Q: What is the target, and where does the binder sit?

A: It is a bulb-type lectin domain-containing protein from the fungal group Marasmiineae. The binder, a 117-residue nanobody, is modelled against strands and loops that mix aromatic and other hydrophobic side chains with polar and acidic ones. All structures and binding effects here are predictions, and experiments might show something different.

Q: The target sequence is: MFLKQLLCVTALLASALSQSFVYPYGDELPENGALERGYGLISPSGAVTFGLTESGDLLLSALGKTLWSVTGTDASFVIMQPDGNLVAYTAQFVPVWFTNTVGNDHPYNLLCQDDGNLVLYEGGNIPVWYTNTAGQVP

The starting nanobody is: EVQLVESGGGLVQPGRSLTLSCAASGFTYPIIVMGWYRQAPGKQRELVAAIIASLTYYADSVKGRFTISRDNAKNSIYLQMNSLRPEDTALYYCAASESLDIRRKYWGQGTQVTVSS

Predicted complex (target, then binder):
């Protein structure tokens, strides 16, 4: 009983700590930018993070609260494709989730915003996909 | 007509190197994913290496020995295969996906690599 309770506490703490990513792009994933497991975006204030977890989940969080996620896939990376599609692939390059935002009005970029929203912009300023999580930062 | 043409296969001794090439032509839409698969006799086709933009992935069995690269101007990919082992003996296929339907995979005819003493 004590060991099971300790494992639950350590697992919960490890889960909270595992939401920490490496942020090579800051808040913006540009065309051809990609996030492998353990990598993410962080909003300018540092309050909102997006990333691909070690288990292959897409996770948007604010101050420890999950705002949006994609679970149950075997994703190994997510890439902002130059065709305007944001796609998560397995290690075998099988697409397992995508925004389906193919277009021609460059540039396409993904922004992790301080308002809690994760937004795919077309032409630098037109939102074509978003998590709809603005205002959900605790 | 979409074509993927592989070249560079052959018979080599263990420990030697080969470079495979794949030239793509006939695609109307941008090619997004390109990669190398291999199939040994009696085995399933397996992913060896793949590339999207500058992002590369390798099967564990080839990491550190094989390098994939892409020349967008020539619409081509390459597989530099170093320290070849008998286990690398297989028919090597080039594969590509284009932006119109990223789930659809186009295949070349394959090039044989045989690693034997």
């Amino acid at each position: 009983m004590f060991l099971k309770q300790l494992l639950c506490v350590t697992a919960l703490l490890a889960s909270a700590l595992s939401q920490s990513f490496v942020y090579p792009y800051g808040d913006e994933l540009p065309e051809n930018g990609a996030l492998e497991r353990g990598y993410g975006l962080i909003s300018p204030s540092g309050a909102v993070t997006f990333g691909l977890t070690e288990s292959g989940d897409l996770l948007l969080s604010a101050l420890g609260k999950t705002l949006w996620s994609v679970t149950g896939t075997d994703a190994s990376f997510v890439i902002m494709q130059p065709d305007g599609n944001l796609v998560a692939y397995t290690a075998q390059f099988v697409p397992v989730w995508f925004t389906n935002t193919v277009g021609n009005d460059h540039p396409y970029n993904l922004l992790c915003q301080d308002d809690g929203n994760l937004v795919l912009y077309e032409g630098g300023n037109i939102p074509v996909w978003y998590t709809n999580t603005a205002g959900q930062v605790p | 007509e979409v074509q993927l043409v592989e070249s560079g296969g052959g018979l080599v001794q263990p420990g030697r190197s080969l470079t495979l090439s794949c030239a793509a032509s006939g695609f109307t839409y941008p090619i997004i994913v390109m990669g190398w698969y291999r199939q040994a006799p009696g085995k399933q086709r397996e992913l060896v290496a793949a590339i999207i933009a500058s992002l590369t992935y390798y099967a564990d069995s080839v990491k550190g020995r094989f390098t994939i690269s892409r020349d967008n101007a020539k619409n081509s990919i390459y597989l530099q295969m170093n320290s070849l082992r008998p286990e690398d003996t297989a028919l090597y296929y080039c594969a590509a996906s284009e932006s119109l339907d990223i789930r659809r995979k186009y295949w070349g005819q394959g090039t044989q690599v045989t690693v034997s003493s």

Numbering sequentially along each chain, without an antibody scheme, what touches what?

A: In the binder's CDR1, Ile32 meets target Asp83, and Val33 meets target Tyr89 and Phe93. From CDR2, Ala50, Ile52 and Tyr57 gather around the same Phe93, while framework Leu47 rests on target Gln92. In CDR3, Ser99 lies against target Asp83, and Ile102 and Arg103 cover target Pro95 and Phe98. Each candidate is built on the best design so far, the template, and compared with it.

Q: Does making L55R and T56Y together in CDR2 sacrifice binding strength?

A: No, predicted strength improves, and both swaps enter the template. Leu55 lies against target Ala34 and Phe77. Arginine keeps those contacts, reaches Ile79 and forms a salt bridge with target Glu36. Tyr56 grazes target Phe93, whereas threonine has no stable partner. Elsewhere, binder Leu100 gains target Val102, and binder Ala53 leaves target Asn32. Arginine's long stem and charged tip plausibly suit a hydrophobic patch beside an acid, but neither swap can be credited alone.

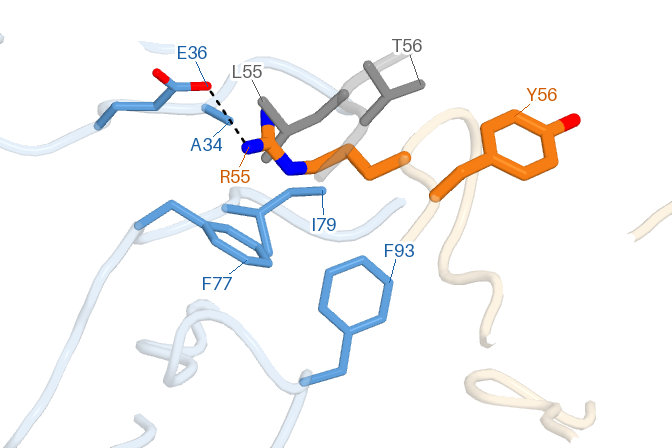
L55R and T56Y are shown with old side chains in gray, new ones in orange, and target Ala34, Glu36, Phe77, Ile79 and Phe93 in blue. These views use one predicted model apiece and draw its polar contacts as dashes; the text follows the consensus of the predictions, so the two can differ.

Q: Does R103F in CDR3 tend to improve or spoil binding?

A: It tends to spoil predicted binding. Arg103 rests on target Phe98 in the template, and phenylalanine touches both Phe98 and Pro95. The added hydrophobic contact does not explain the decline.

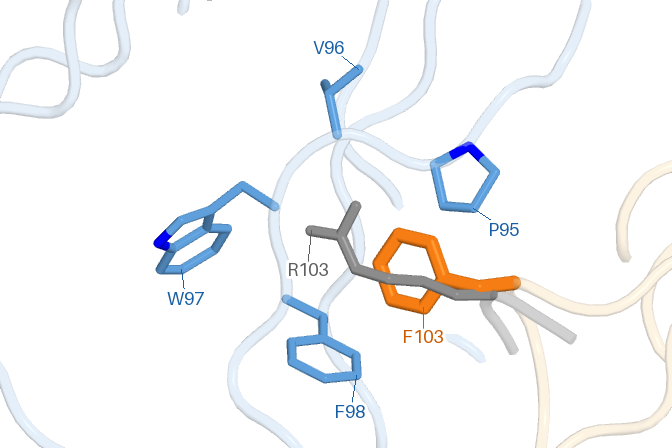
R103F is shown beside target Pro95, Trp97 and Phe98.

Q: Would R103E count as an affinity-maturing swap?

A: No, predicted affinity erodes sharply. With arginine against target Phe98 the nanobody has a defined placement, but with glutamate it has no reliable one. A shorter, negative side chain may be a poor partner for that aromatic ring.

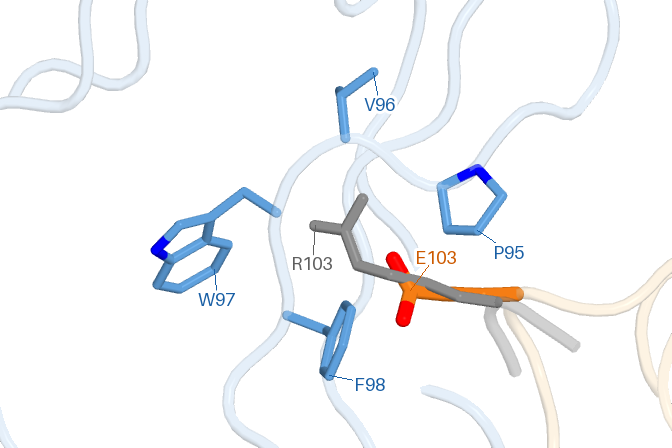
R103E appears with target Pro95 through Phe98.

Q: Does S99R in CDR3 favour binding or disfavour it?

A: It strongly disfavours it in the prediction. Ser99 sits against target Asp83, so arginine might seem a natural partner. Yet the complex becomes too uncertain to describe any new contacts. A nearby opposite charge does not guarantee a gain.

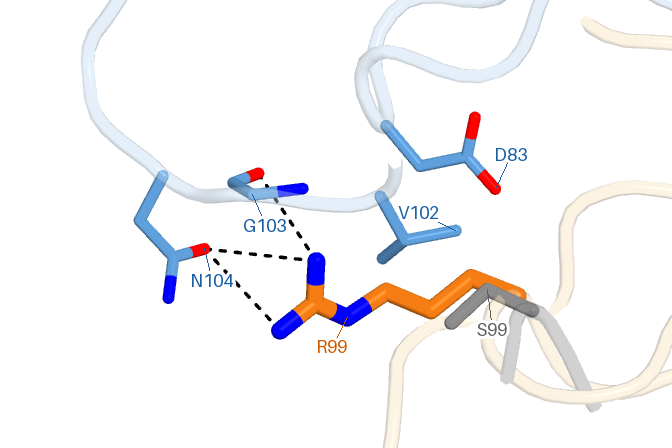
S99R is drawn near target Asp83, Val102 and Asn104.

Q: Does V33A in CDR1 sacrifice binding strength?

A: Yes, computed strength drops. Val33 leans on target Tyr89, while alanine makes no lasting contact. Binder Ile32 picks up target Pro82, but that apparently cannot make up for a side chain too short to reach the aromatic patch.

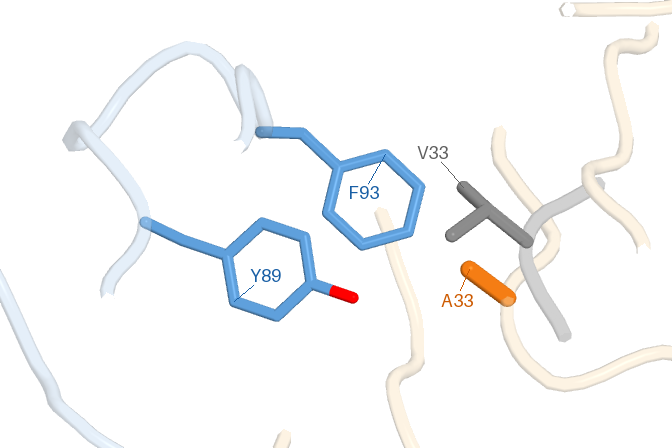
V33A is shown with target Tyr89 and Phe93.

Q: Is S99G likely to improve binding or spoil it?

A: It is predicted to spoil it badly. Serine contacts target Asp83, whereas the glycine candidate cannot be placed with confidence. Removing the side chain may loosen the loop. Since arginine also fares poorly, the position seems to need something close to serine's size and character.

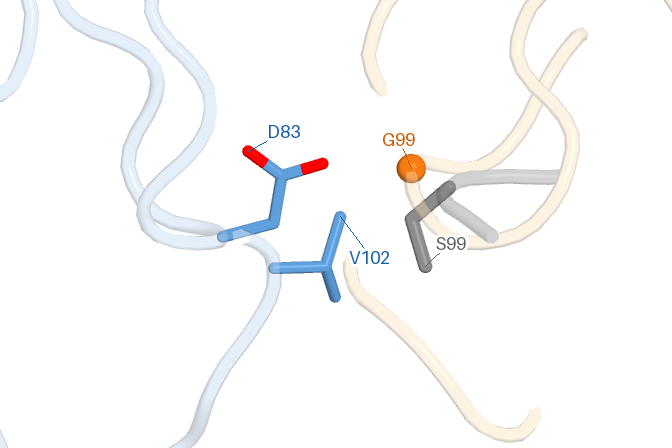
S99G appears beside target Asp83 and Val102.

Q: Would Y57N in CDR2 mature affinity?

A: No, modelled affinity erodes. Tyr57 lies against target Ala91 and Phe93. Asparagine stays on Phe93 and hydrogen-bonds to the Ala91 backbone, while binder Ile52 gains target Phe77. A new hydrogen bond need not pay off, since polar groups give up water to form it, but the contacts leave the cause open.

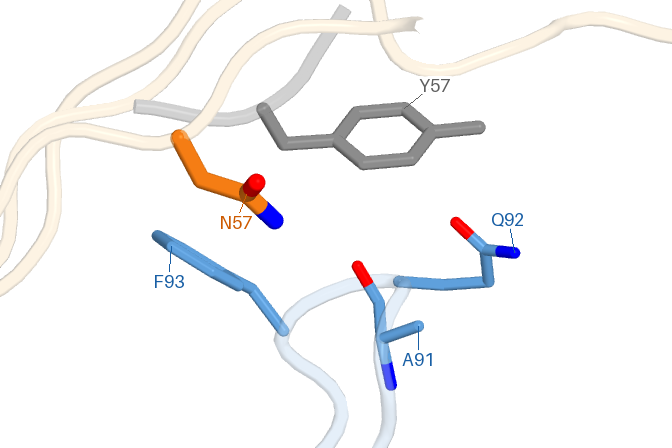
Y57N is drawn with target Ala91, Gln92 and Phe93.

Q: Does I52L, also in CDR2, favour binding or disfavour it?

A: It greatly favours predicted binding, and Leu52 joins the template. Both isomers nestle against target Tyr89 and Phe93. Elsewhere, binder Arg55 loses target Ala34, and binder Leu100 loses target Val102, so no added contact accounts for the gain. Leucine branches farther from the backbone and may fit those rings more comfortably.

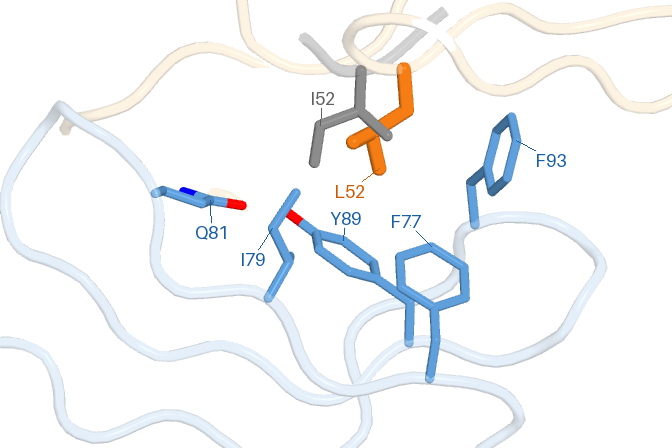
I52L is shown among target Phe77, Ile79, Tyr89 and Phe93.

Q: Does pairing I32L in CDR1 with Y57A sacrifice strength?

A: Yes, predicted strength falls. Either side chain at binder position 32 only brushes target Gln81, Asp83 and Tyr89. Ala57 keeps target Phe93 but loses the Gln92 contact that tyrosine makes in this template, and binder Leu52 gains target Phe77. This candidate alone cannot separate the two swaps.

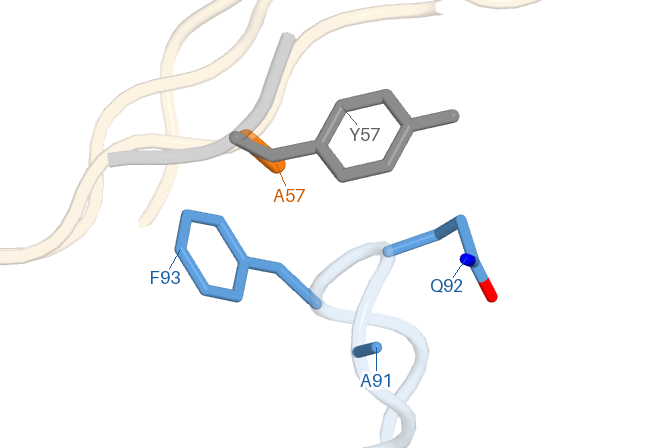
Y57A, one swap of the pair, appears with target Ala91, Gln92 and Phe93.

Q: Does Y57L tend to improve or spoil binding?

A: It tends to spoil it in the model. Leucine touches target Gln92 and Phe93, as tyrosine does, but binder Leu47 loses its contact with Gln92. The branched side chain may disturb the packing around it.

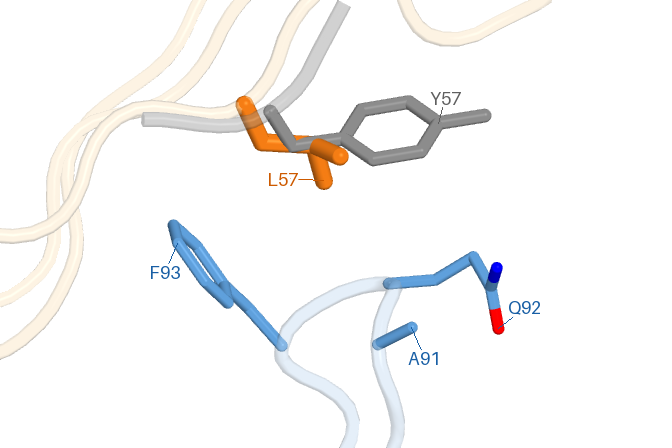
Y57L is shown beside target Ala91, Gln92 and Phe93.

Q: Would Y57R together with I102V in CDR3 be affinity-maturing?

A: No, expected affinity erodes severely. In the template, Tyr57 meets target Gln92 and Phe93, and Ile102 covers target Val87, Pro95 and Phe98. The candidate has no trustworthy bound arrangement. The added charge, the smaller hydrophobic side chain or both could be responsible.

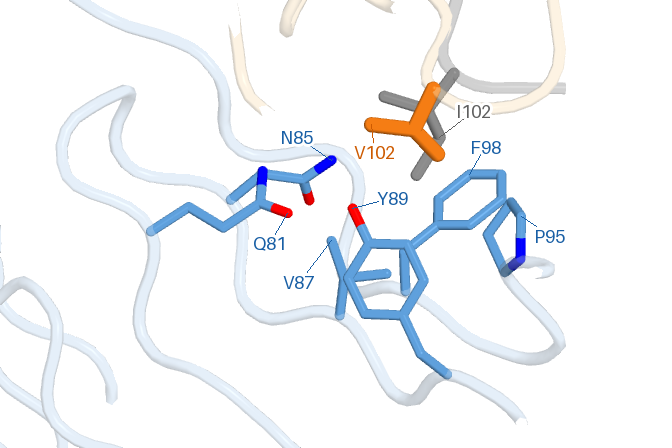
The I102V swap is drawn with target Val87, Tyr89, Pro95 and Phe98.

Q: Does Y57A by itself favour binding or disfavour it?

A: Neither, it seems: predicted binding is about level, and the template keeps Tyr57. Alanine gives up target Gln92 and retains Phe93, so the tyrosine ring looks dispensable. That suggests the earlier loss with I32L and Y57A comes from I32L or from the combination.

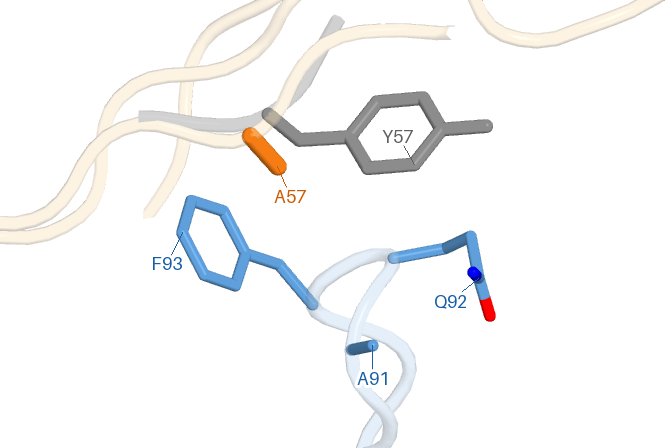
Y57A alone appears near target Ala91, Gln92 and Phe93.

Q: Do Y56W in CDR2 and S99R together sacrifice strength?

A: Yes, a great deal of predicted strength is lost. Tryptophan, like Tyr56, only skims target Phe93. Arg99 keeps serine's contact with target Asp83, adds Val102 and hydrogen-bonds to Asn104. Those additions do not explain the loss, though the result for S99R alone makes it the likelier cause.

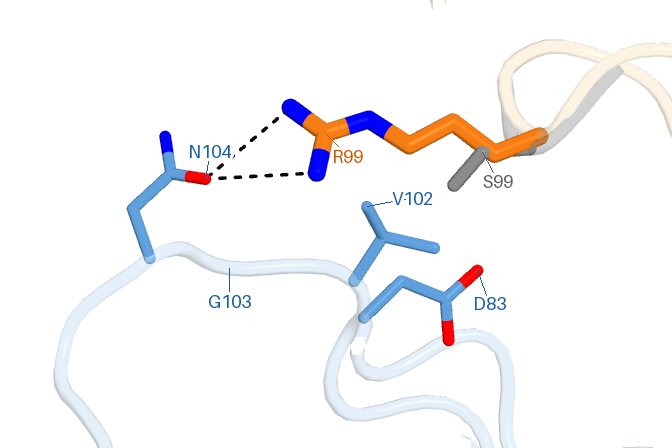
The S99R swap is shown with target Asp83, Val102 and Asn104.

Q: Are I32V and L52Y together likely to improve binding or spoil it?

A: They are predicted to spoil it severely. Ile32 lightly touches target Gln81, Asp83 and Tyr89, and Leu52 sits against target Tyr89 and Phe93. After the swaps, the nanobody's placement is uncertain. Tyrosine may be too bulky for leucine's space, but I32V could also contribute.

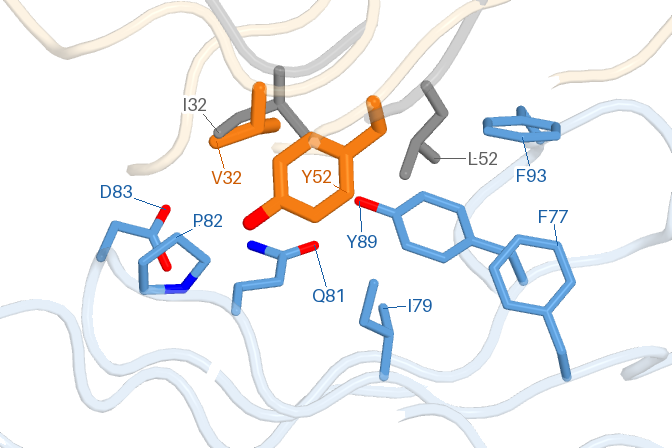
L52Y and I32V are drawn among target Phe77, Gln81, Asp83, Tyr89 and Phe93.

Q: Would S97R in CDR3 count as affinity-maturing?

A: Yes, predicted affinity matures, and Arg97 enters the template. Ser97 has no consistent contact with the target, whereas arginine reaches target Pro95, although binder Ile102 loses target Val87. No salt bridge appears, so the benefit may come from the longer side chain lying against the proline ring.

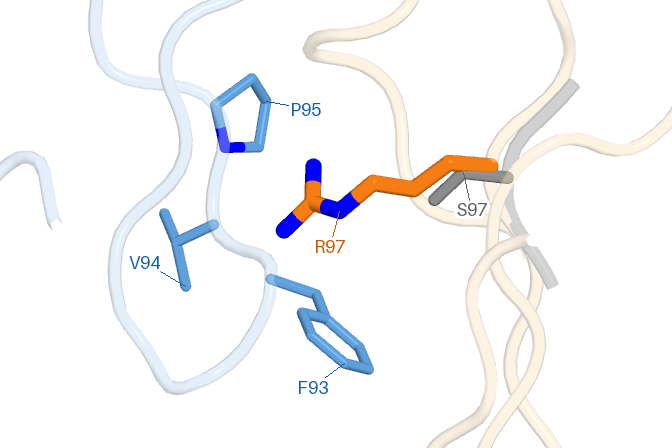
S97R appears beside target Phe93, Val94 and Pro95.

Q: Does combining V33I with Y57R favour binding or disfavour it?

A: It heavily disfavours computed binding. Val33 touches target Phe93 in this template, and isoleucine adds Tyr89. Arg57 keeps target Phe93 but trades tyrosine's Gln92 contact for a hydrogen bond to the Ala91 backbone. Binder Leu52 also gains target Phe77. The contacts offer no clear cause. Both candidates containing Y57R fare very poorly, but neither isolates it.

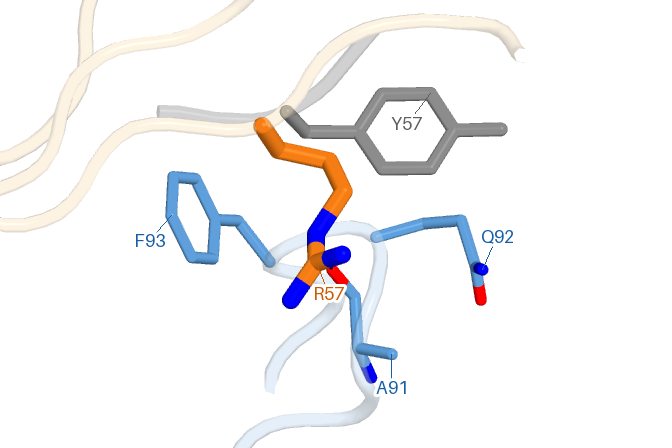
The Y57R swap is shown with target Ala91, Gln92 and Phe93.

Q: Does I102P sacrifice binding strength?

A: Yes, modelled strength falls steeply. Ile102 now spans target Tyr89, Pro95 and Phe98, while proline keeps only Pro95 and Phe98. Its shorter reach and constrained backbone may both impair the fit of CDR3.

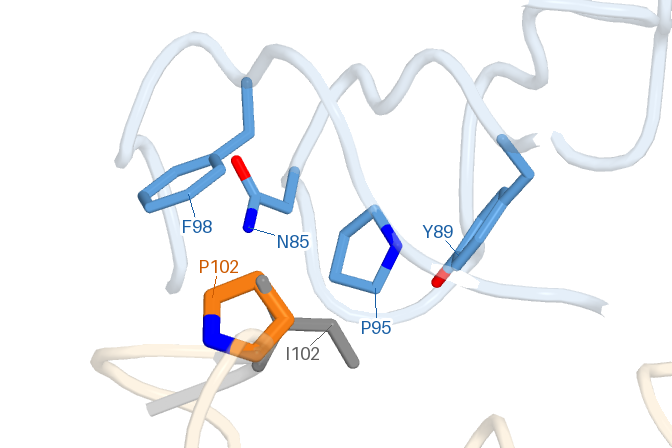
I102P is drawn with target Asn85, Tyr89, Pro95 and Phe98.

Q: Which design comes out best overall?

A: The one carrying L55R, T56Y, I52L and S97R. It is predicted to bind far better than the start, with a confidently modelled interface.

Its sequence is: EVQLVESGGGLVQPGRSLTLSCAASGFTYPIIVMGWYRQAPGKQRELVAAILASRYYYADSVKGRFTISRDNAKNSIYLQMNSLRPEDTALYYCAARESLDIRRKYWGQGTQVTVSS

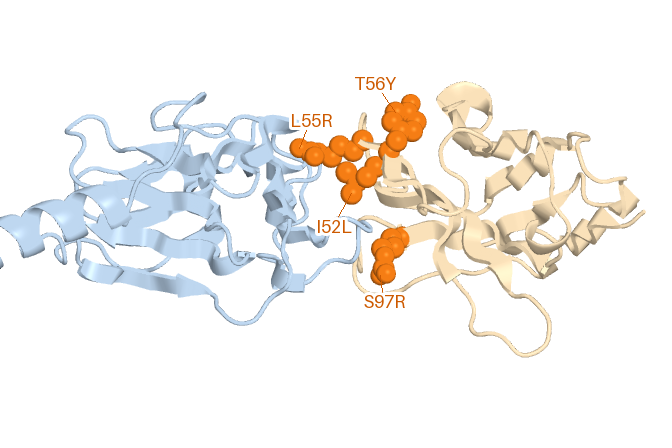
The whole complex shows the target in pale blue and the binder in pale orange, with binder Leu52, Arg55, Tyr56 and Arg97 as orange spheres.

Q: What does this target want from a binder?

A: The predictions favour closely fitted hydrophobic side chains around target Tyr89 and Phe93, supplied by binder Val33, Ala50 and Leu52. Shape seems to matter, since leucine far outperforms its isomer at position 52. Binder Arg55, favoured together with Tyr56, lies on target Phe77 and pairs with Glu36. Binder Leu47 and Tyr57 cover target Gln92, though alanine does about as well at 57.

In CDR3, they favour serine at 99 beside target Asp83, and side chains long enough to cover target Pro95 and Phe98: arginine at 97, isoleucine at 102 and arginine at 103.

They argue against alanine at binder position 33, asparagine or leucine at 57, glycine or arginine at 99, proline at 102, and glutamate or phenylalanine at 103. Leu32, Tyr52 and Arg57 are suspect only from paired swaps. Extra contacts and hydrogen bonds often accompany weaker predicted binding here, so they are not enough reason to keep a swap.